A phenylalanine on a helix near the N-terminus of a bacterial toxin lies at the heart of the site considered here, and the starting binder, a nanobody of 119 residues, gathers side chains from CDR1 and CDR2 around its ring. All structures and judgments about binding that follow come from computation, not from experiment.

Toxin sequence, possibly one domain of the protein: MKFDFNHEKNEKIFLERGITFCDVIEAIADKGILLNFDNPNKEKYPNQKILIVNVNDYAYCVPYVIQEGDTWFLKTIYPSRKFKKLIGGQPDEKI

Starting nanobody: DVQLVESGGGLVQAGGSLRLSCAASGFTVSSYNMYWGRQAPGKGREWVSGIKSGSDFTAYASSVKGRFTISRDNAKNTLYLQMNNLKPEDTALYYCARQIRGPPGGLYWGQGTQVTVSS

In silico complex, binder last:
């Protein structure tokens, strides 16, 4: 399979949330996919799946759709408190 | 202690250039995601640019893309914003910020440096 994403969305996610799709792809290569399931909201997102990945010791949800040629098109990235227990979380760092 | 001190603001005519600096202490700039934000009078804060820890990935708001360049100098532990082709709508208090590691959480902010662009 191959990953793809919207580059403008990638920049927005970095400015807003401090993470990139490349971080997700690297995390999958290093640590694999923790979970991969269909978006339960089938009415709004009938073909969307959700990855749970460990990026820098935090759990993230990564909605995606499968496009032609087995391309996984990543839609967005947001942190997940629900799946934080799958990895060791770190407290916020004071400097 | 973490400190972020911005400098390099000032009054400049439209079309001009300025280079902002953010001197960091208490941490290593290259180890954290670093950002420039701005706030014009009577408006909310907006993110302008960011640079990813440990890499050369950079991001820009659409309003400044192609005109502004974020960079860092690890030897001086300093973040920069090169602002070219300045417009009156770029007038704002510019501040740098460091993201606290972990889930999207708090930020350390500098005090800001004023940029005023005359028409």
């Amino acid at each position: 399979m191959k990953f793809d994403f919207n580059h403008e969305k990638n920049e927005k996610i970095f400015l807003e949330r401090g993470i990139t799709f490349c971080d997700v792809i690297e995390a999958i290569a290093d640590k694999g996919i923790l979970l991969n399931f269909d978006n339960p909201n089938k009415e709004k997102y009938p073909n969307q799946k959700i990855l749970i990945v460990n990026v820098n010791d935090y759990a993230y949800c990564v909605p995606y759709v499968i496009q032609e040629g087995d391309t996984w098109f990543l839609k967005t990235i947001y942190p997940s408190r629900k799946f934080k227990k799958l990895i060791g979380g770190q407290p916020d760092e004071k400097i | 202690d973490v400190q972020l001190v911005e400098s390099g603001g000032g009054l400049v005519q439209a079309g001009g250039s300025l280079r902002l600096s953010c001197a960091a202490s208490g941490f290593t700039v290259s180890s954290y995601n670093m950002y420039w934000g701005r706030q014009a009078p009577g408006k909310g804060r907006e993110w302008v640019s960011g640079i990813k820890s440990g890499s050369d990935f950079t991001a820009y708001a659409s309003s400044v893309k192609g005109r502004f360049t974020i960079s860092r100098d690890n030897a001086k532990n300093t973040l920069y914003l090169q602002m070219n082709n300045l417009k009156p709508e770029d007038t704002a208090l510019y501040y740098c910020a460091r993201q606290i590691r972990g889930p999207p959480g708090g930020l350390y902010w500098g005090q800001g440096t004023q940029v005023t662009v005359s028409s």

Residues are numbered sequentially along each chain, not by an antibody scheme. The phenylalanine, toxin F14, meets nanobody N33, Y35, K52 and F57, while nanobody K52 and K65 form salt bridges with toxin D23 and E11, respectively. CDR3 reaches toxin R17, Y58, E93 and I95. Each design adds mutations to the nanobody of the best design so far and is compared with it.

## Design 1: N33D and G50A

The predicted effect of N33D in CDR1 with G50A in CDR2 is negative. N33 lies against toxin F14 and hydrogen-bonds to the backbone of toxin G18, while G50 grazes toxin F14 and L15. Neither replacement holds a stable contact. The nanobody shifts, and its Y35 loses both a hydrogen bond to the toxin F14 backbone and its packing against L15. Aspartate lacks asparagine's donor group and alanine needs more room than glycine, so either could be responsible.

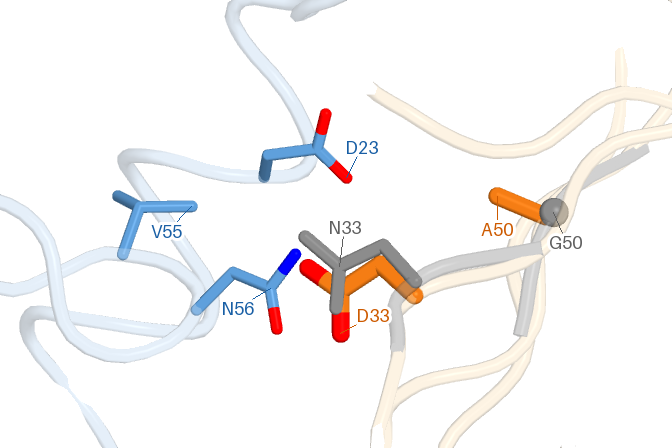
N33D and G50A near toxin D23, V55 and N56, with the old binder laid onto the new pose, old side chains gray, new ones orange and toxin residues blue. Here and below, any dashes link polar atoms that lie close in one sampled model; a bond that most other predictions lack is treated as absent in the text.

## Design 2: Y35H and Q99L

Y35H in CDR1 and Q99L in CDR3 are together computed to be strongly unfavorable. Y35 covers toxin F14 and L15 and bonds to the F14 backbone, and Q99 bonds to the backbone of toxin R17. The variant cannot be placed reliably, perhaps because histidine has a shorter reach and leucine's side chain cannot form hydrogen bonds.

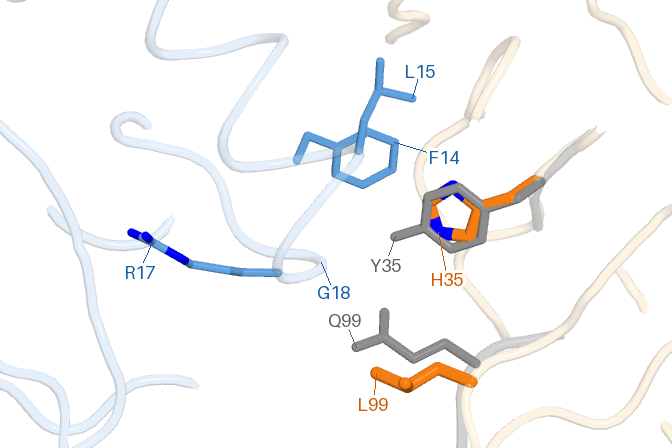
Y35H and Q99L laid onto the earlier pose, with toxin F14, L15, R17 and G18.

## Design 3: G50Y and R98N

Combining G50Y with R98N in CDR3 has a large negative predicted effect. No convincing binding mode emerges. G50 sits at the edge of toxin F14 and L15, where a ring may not fit, and shortening R98 could remove its contact with toxin I95.

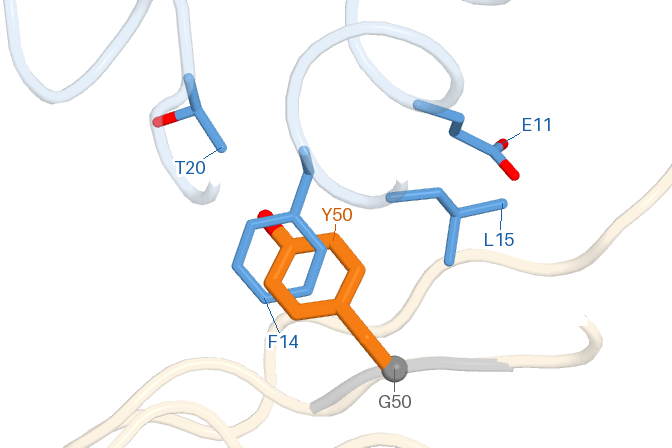
G50Y laid onto the earlier pose, with toxin E11, F14, L15 and T20.

## Design 4: Y32A and I100N

Y32A in CDR1 with I100N in CDR3 is computed to be about neutral, so the starting nanobody remains the best design so far. Position 32 makes no lasting contact in either form. N100 gives up the isoleucine's contact with toxin E93, suggesting that this pairing of a hydrophobic and an acidic residue contributes little.

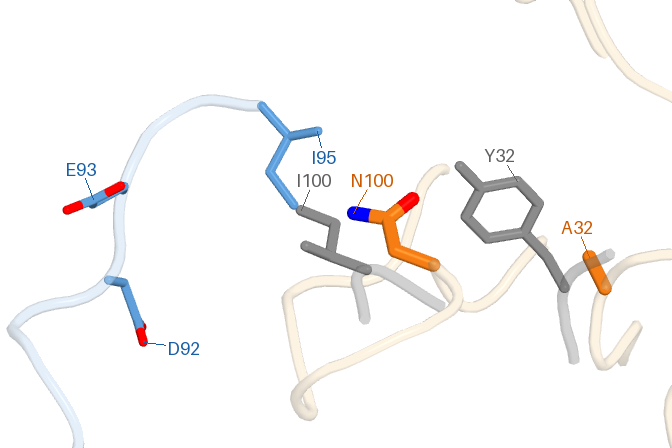
I100N and Y32A, with toxin D92, E93 and I95.

## Design 5: Y32R and G102N

For Y32R with G102N in CDR3, the predicted effect is positive, and both are carried forward. Position 32 still has no persistent partner, and N102, like the glycine, only brushes toxin Y58. Packing against that tyrosine passes from nanobody P103 to P104. Replacing a flexible glycine may reshape the loop, but neither mutation is tested alone.

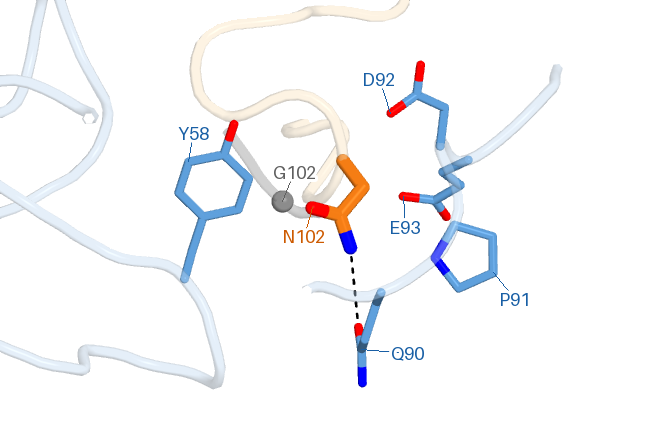
G102N, with toxin Y58 and Q90 to E93.

## Design 6: N102G and P103I

N102G and P103I in CDR3 leave the prediction essentially unchanged and are not kept. The restored glycine skims toxin Y58 and D92, and position 103 has no regular contact before or after. Nanobody W47 gains packing against toxin E16, and P104 against toxin P79, without net benefit. Asparagine thus seems dispensable at 102, at least alongside I103.

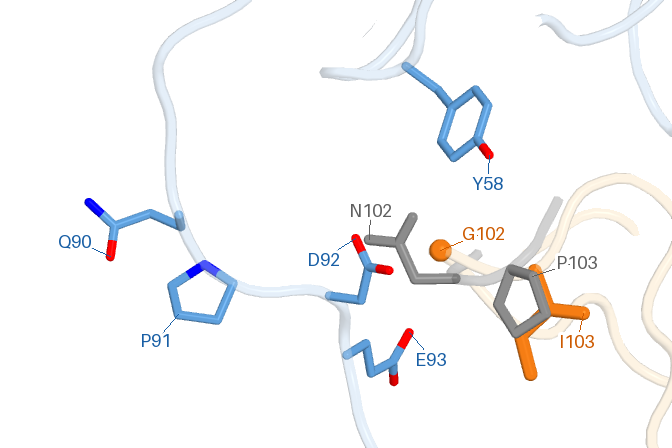
N102G and P103I, with toxin Y58 and Q90 to E93.

## Design 7: N102P and Y108G

The CDR3 pair N102P and Y108G is computed to be favorable, making this the best design so far. Position 102 trades a glancing contact with toxin Y58 for one with N56, and position 108 has no settled contact either way.

The gains appear in neighboring residues. Nanobody P103 now rests on toxin G18 and forms a backbone hydrogen bond to toxin Y60, while P104 adds toxin P79. Meanwhile Y35 loses its bond to the toxin F14 backbone, and K52 leaves toxin T20. Consecutive prolines may stiffen the loop in a shape that suits this surface, although Y108G could also contribute.

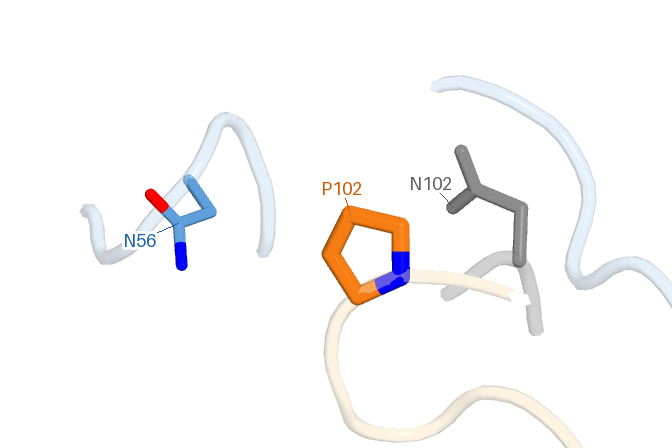
N102P beside toxin N56, with the old binder laid onto the new pose.

## Design 8: N33M and G106Y

N33M with G106Y in CDR3 has a strongly negative predicted effect. Methionine lies against toxin F14 and G18 but cannot reproduce asparagine's hydrogen bond, and position 106 remains without a stable partner. Nanobody W47 loses a bond to the toxin L15 backbone, and P103 exchanges toxin G18 and Y60 for Y58. Although Y35 regains its backbone bond, the loss of the other polar anchors plausibly matters more.

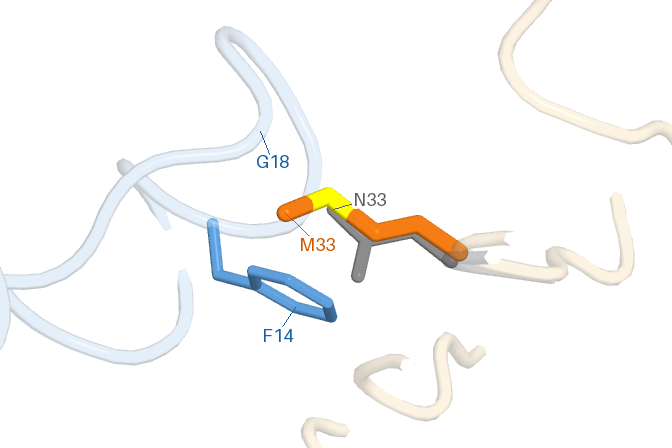
N33M, with toxin F14 and G18.

## Design 9: G54S and R101L

G54S in CDR2 and R101L in CDR3 are jointly computed to be unfavorable. Neither original residue engages the toxin consistently, and of the replacements only L101 grazes it, at I95. Nanobody W47 picks up toxin E16, but P103 lets go of toxin G18 and Y60, which points to an indirect effect on loop shape.

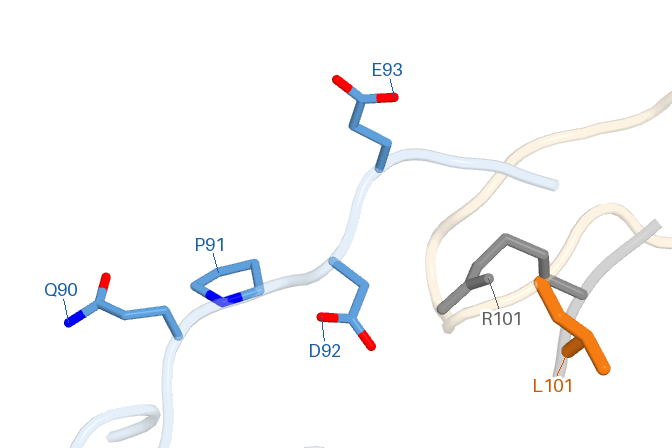
R101L, with toxin Q90 to E93.

## Design 10: Y35Q and F57Q

With Y35Q and the CDR2 mutation F57Q, the predicted effect is sharply negative. Y35 normally covers toxin F14 and L15, and F57 spans toxin E11, F14 and T20. The variant has no dependable placement, probably because flexible, polar glutamines substitute poorly for broad rings on this largely hydrophobic patch.

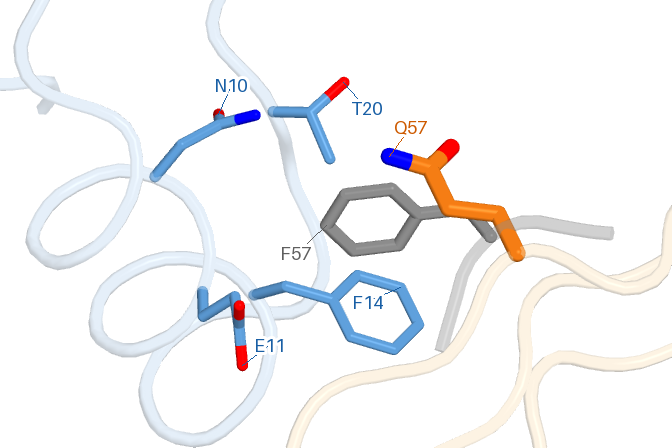
F57Q laid onto the earlier pose, with toxin N10, E11, F14 and T20.

## Design 11: F57Y and P103I

Pairing F57Y with P103I is computed to be unfavorable. Y57 keeps toxin F14 and T20 but loses E11. I103 sits against toxin Y58 instead of G18 and Y60, and nanobody P104 loses its own contact with Y58. Added contacts from nanobody Y35, K52 and A59 do not compensate. P103I was part of a neutral pair in design 6, when the proline had no stable contacts to lose; it may cost more here, though the added hydroxyl at 57 could also matter.

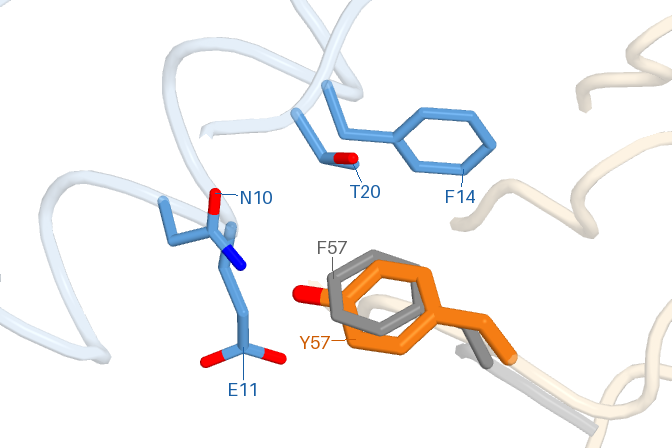
F57Y, with toxin N10, E11, F14 and T20.

## Design 12: I51Y and I100V

The predicted effect of I51Y in CDR2 with I100V is roughly neutral, and design 7 stays the best design so far. Either residue at 51 only skims toxin F14, V100 makes a marginal contact with toxin I95, and nanobody K52 recovers toxin T20. Both mutated positions appear peripheral.

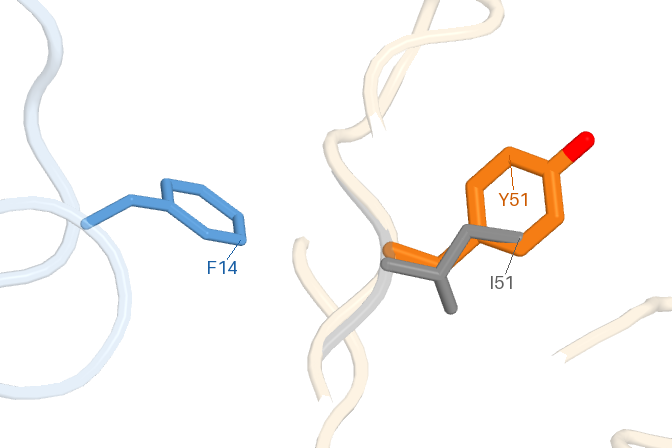
I51Y, with toxin F14.

## Design 13: R101N and P104Q

R101N and P104Q, both in CDR3, have a negative predicted effect. Position 101 still lacks a lasting contact, while Q104 retains toxin Y58 but not P79. Nanobody Y35 recovers its backbone bond, yet P103 again loses toxin G18 and Y60. Glutamine may loosen the loop, or R101 may support its shape indirectly, which would also fit design 9.

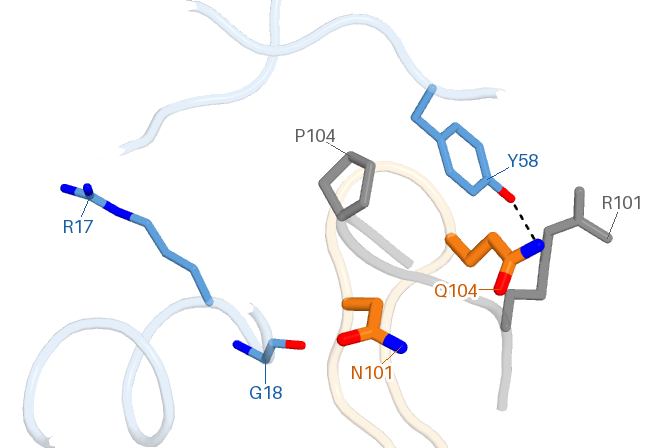
P104Q and R101N near toxin R17, G18 and Y58, with the old binder laid onto the new pose.

## Design 14: F57P and P104D

F57P with P104D is computed to be highly unfavorable. The nanobody adopts a different pose, in which P57 merely grazes toxin E26 and D104 holds nothing consistently. Removing the aromatic ring from toxin F14 and bringing a charge toward toxin Y58 and P79 could each undermine the original arrangement.

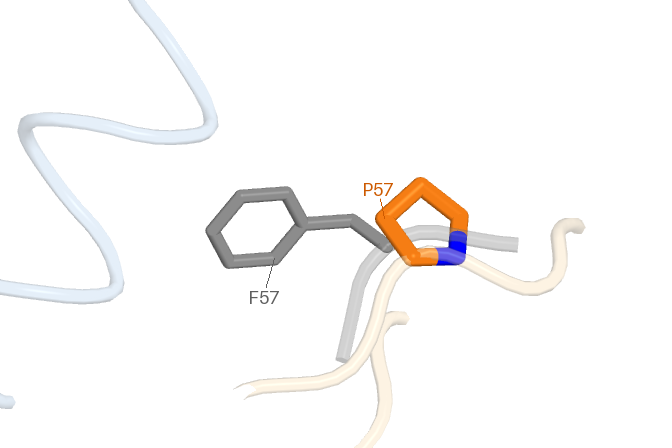
F57P, with the old binder laid onto the new pose and no toxin residue close enough to draw.

## Design 15: G50Y and R101Y

G50Y, now with R101Y, has a large negative predicted effect. The complex is too uncertain for new contacts to be assigned. R101 has no steady contact to lose, and the parallel with design 3 suggests that tyrosine at 50 crowds toxin F14 and L15, although neither design isolates it.

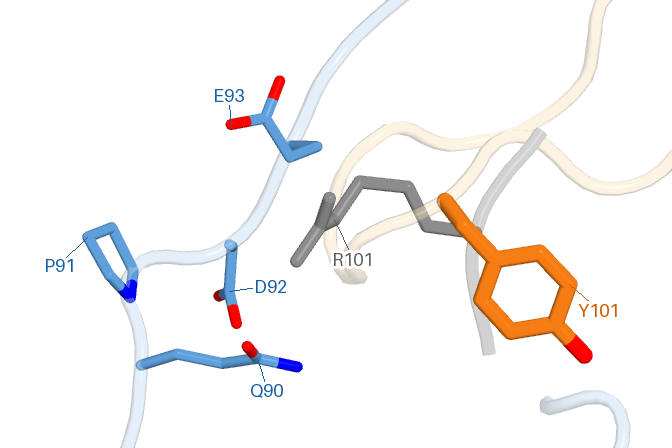
R101Y laid onto the earlier pose, with toxin Q90 to E93.

## Design 16: K52I and A59K

The CDR2 mutations K52I and A59K are computed to be very unfavorable. No trustworthy pose results. Isoleucine cannot replace the salt bridge from K52 to toxin D23. A59 nestles against toxin E11 and L15, where lysine may be too long despite its complementary charge.

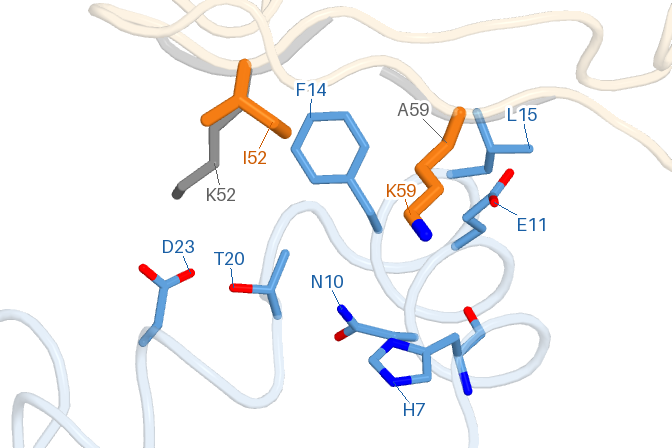
K52I and A59K laid onto the earlier pose, with toxin residues including E11, F14, L15 and D23.

## Design 17: A59K and P103W

When A59K accompanies P103W, the predicted effect is strongly negative. The nanobody again has no clear placement, even with K52 intact. This fits crowding at position 59, but a bulky tryptophan could equally disrupt the fit of P103 against toxin G18 and Y60.

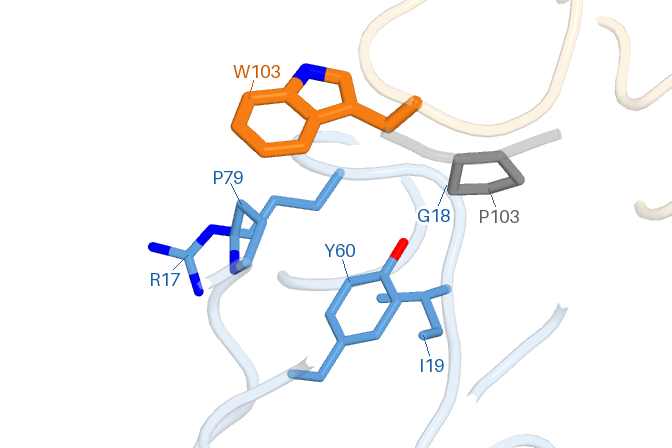
P103W laid onto the earlier pose, with toxin R17, G18, I19, Y60 and P79.

## The resulting nanobody

Design 7 is the best overall, differing from the start by Y32R, G102P and Y108G. It is computed to be far more favorable than the starting nanobody, with moderate confidence in the modelled interface.

Final nanobody: DVQLVESGGGLVQAGGSLRLSCAASGFTVSSRNMYWGRQAPGKGREWVSGIKSGSDFTAYASSVKGRFTISRDNAKNTLYLQMNNLKPEDTALYYCARQIRPPPGGLGWGQGTQVTVSS

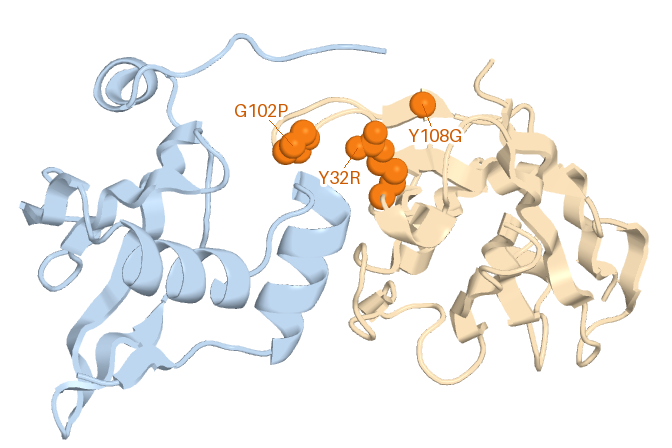
The whole final complex, with the toxin pale blue, the nanobody pale orange and side chains that differ from the start as orange spheres.

The predictions favor a binder that surrounds toxin F14 and L15 with aromatic side chains, supplied here by Y35, W47 and F57, and keeps small residues at 50 and 59. Polar anchors border this patch: nanobody N33 and W47 bond to the backbone at toxin G18 and L15, K52 pairs with toxin D23, and nanobody K65 and the backbone of nanobody Y60 engage toxin E11. The hydrogen bond from Y35 appears less important than its packing.

In CDR3, the predictions favor prolines at 102 to 104, with P103 against toxin G18 and Y60 and P104 against toxin Y58 and P79. The retained mutations make little contact themselves, so their benefit probably comes through loop shape. Because mutations come in pairs, individual preferences remain inferences, but the computed results argue against bulk at 50 or 59, loss of the large rings at 35 and 57, removal of the polar groups at 33 and 52, and any change that pulls P103 from its seat on the toxin.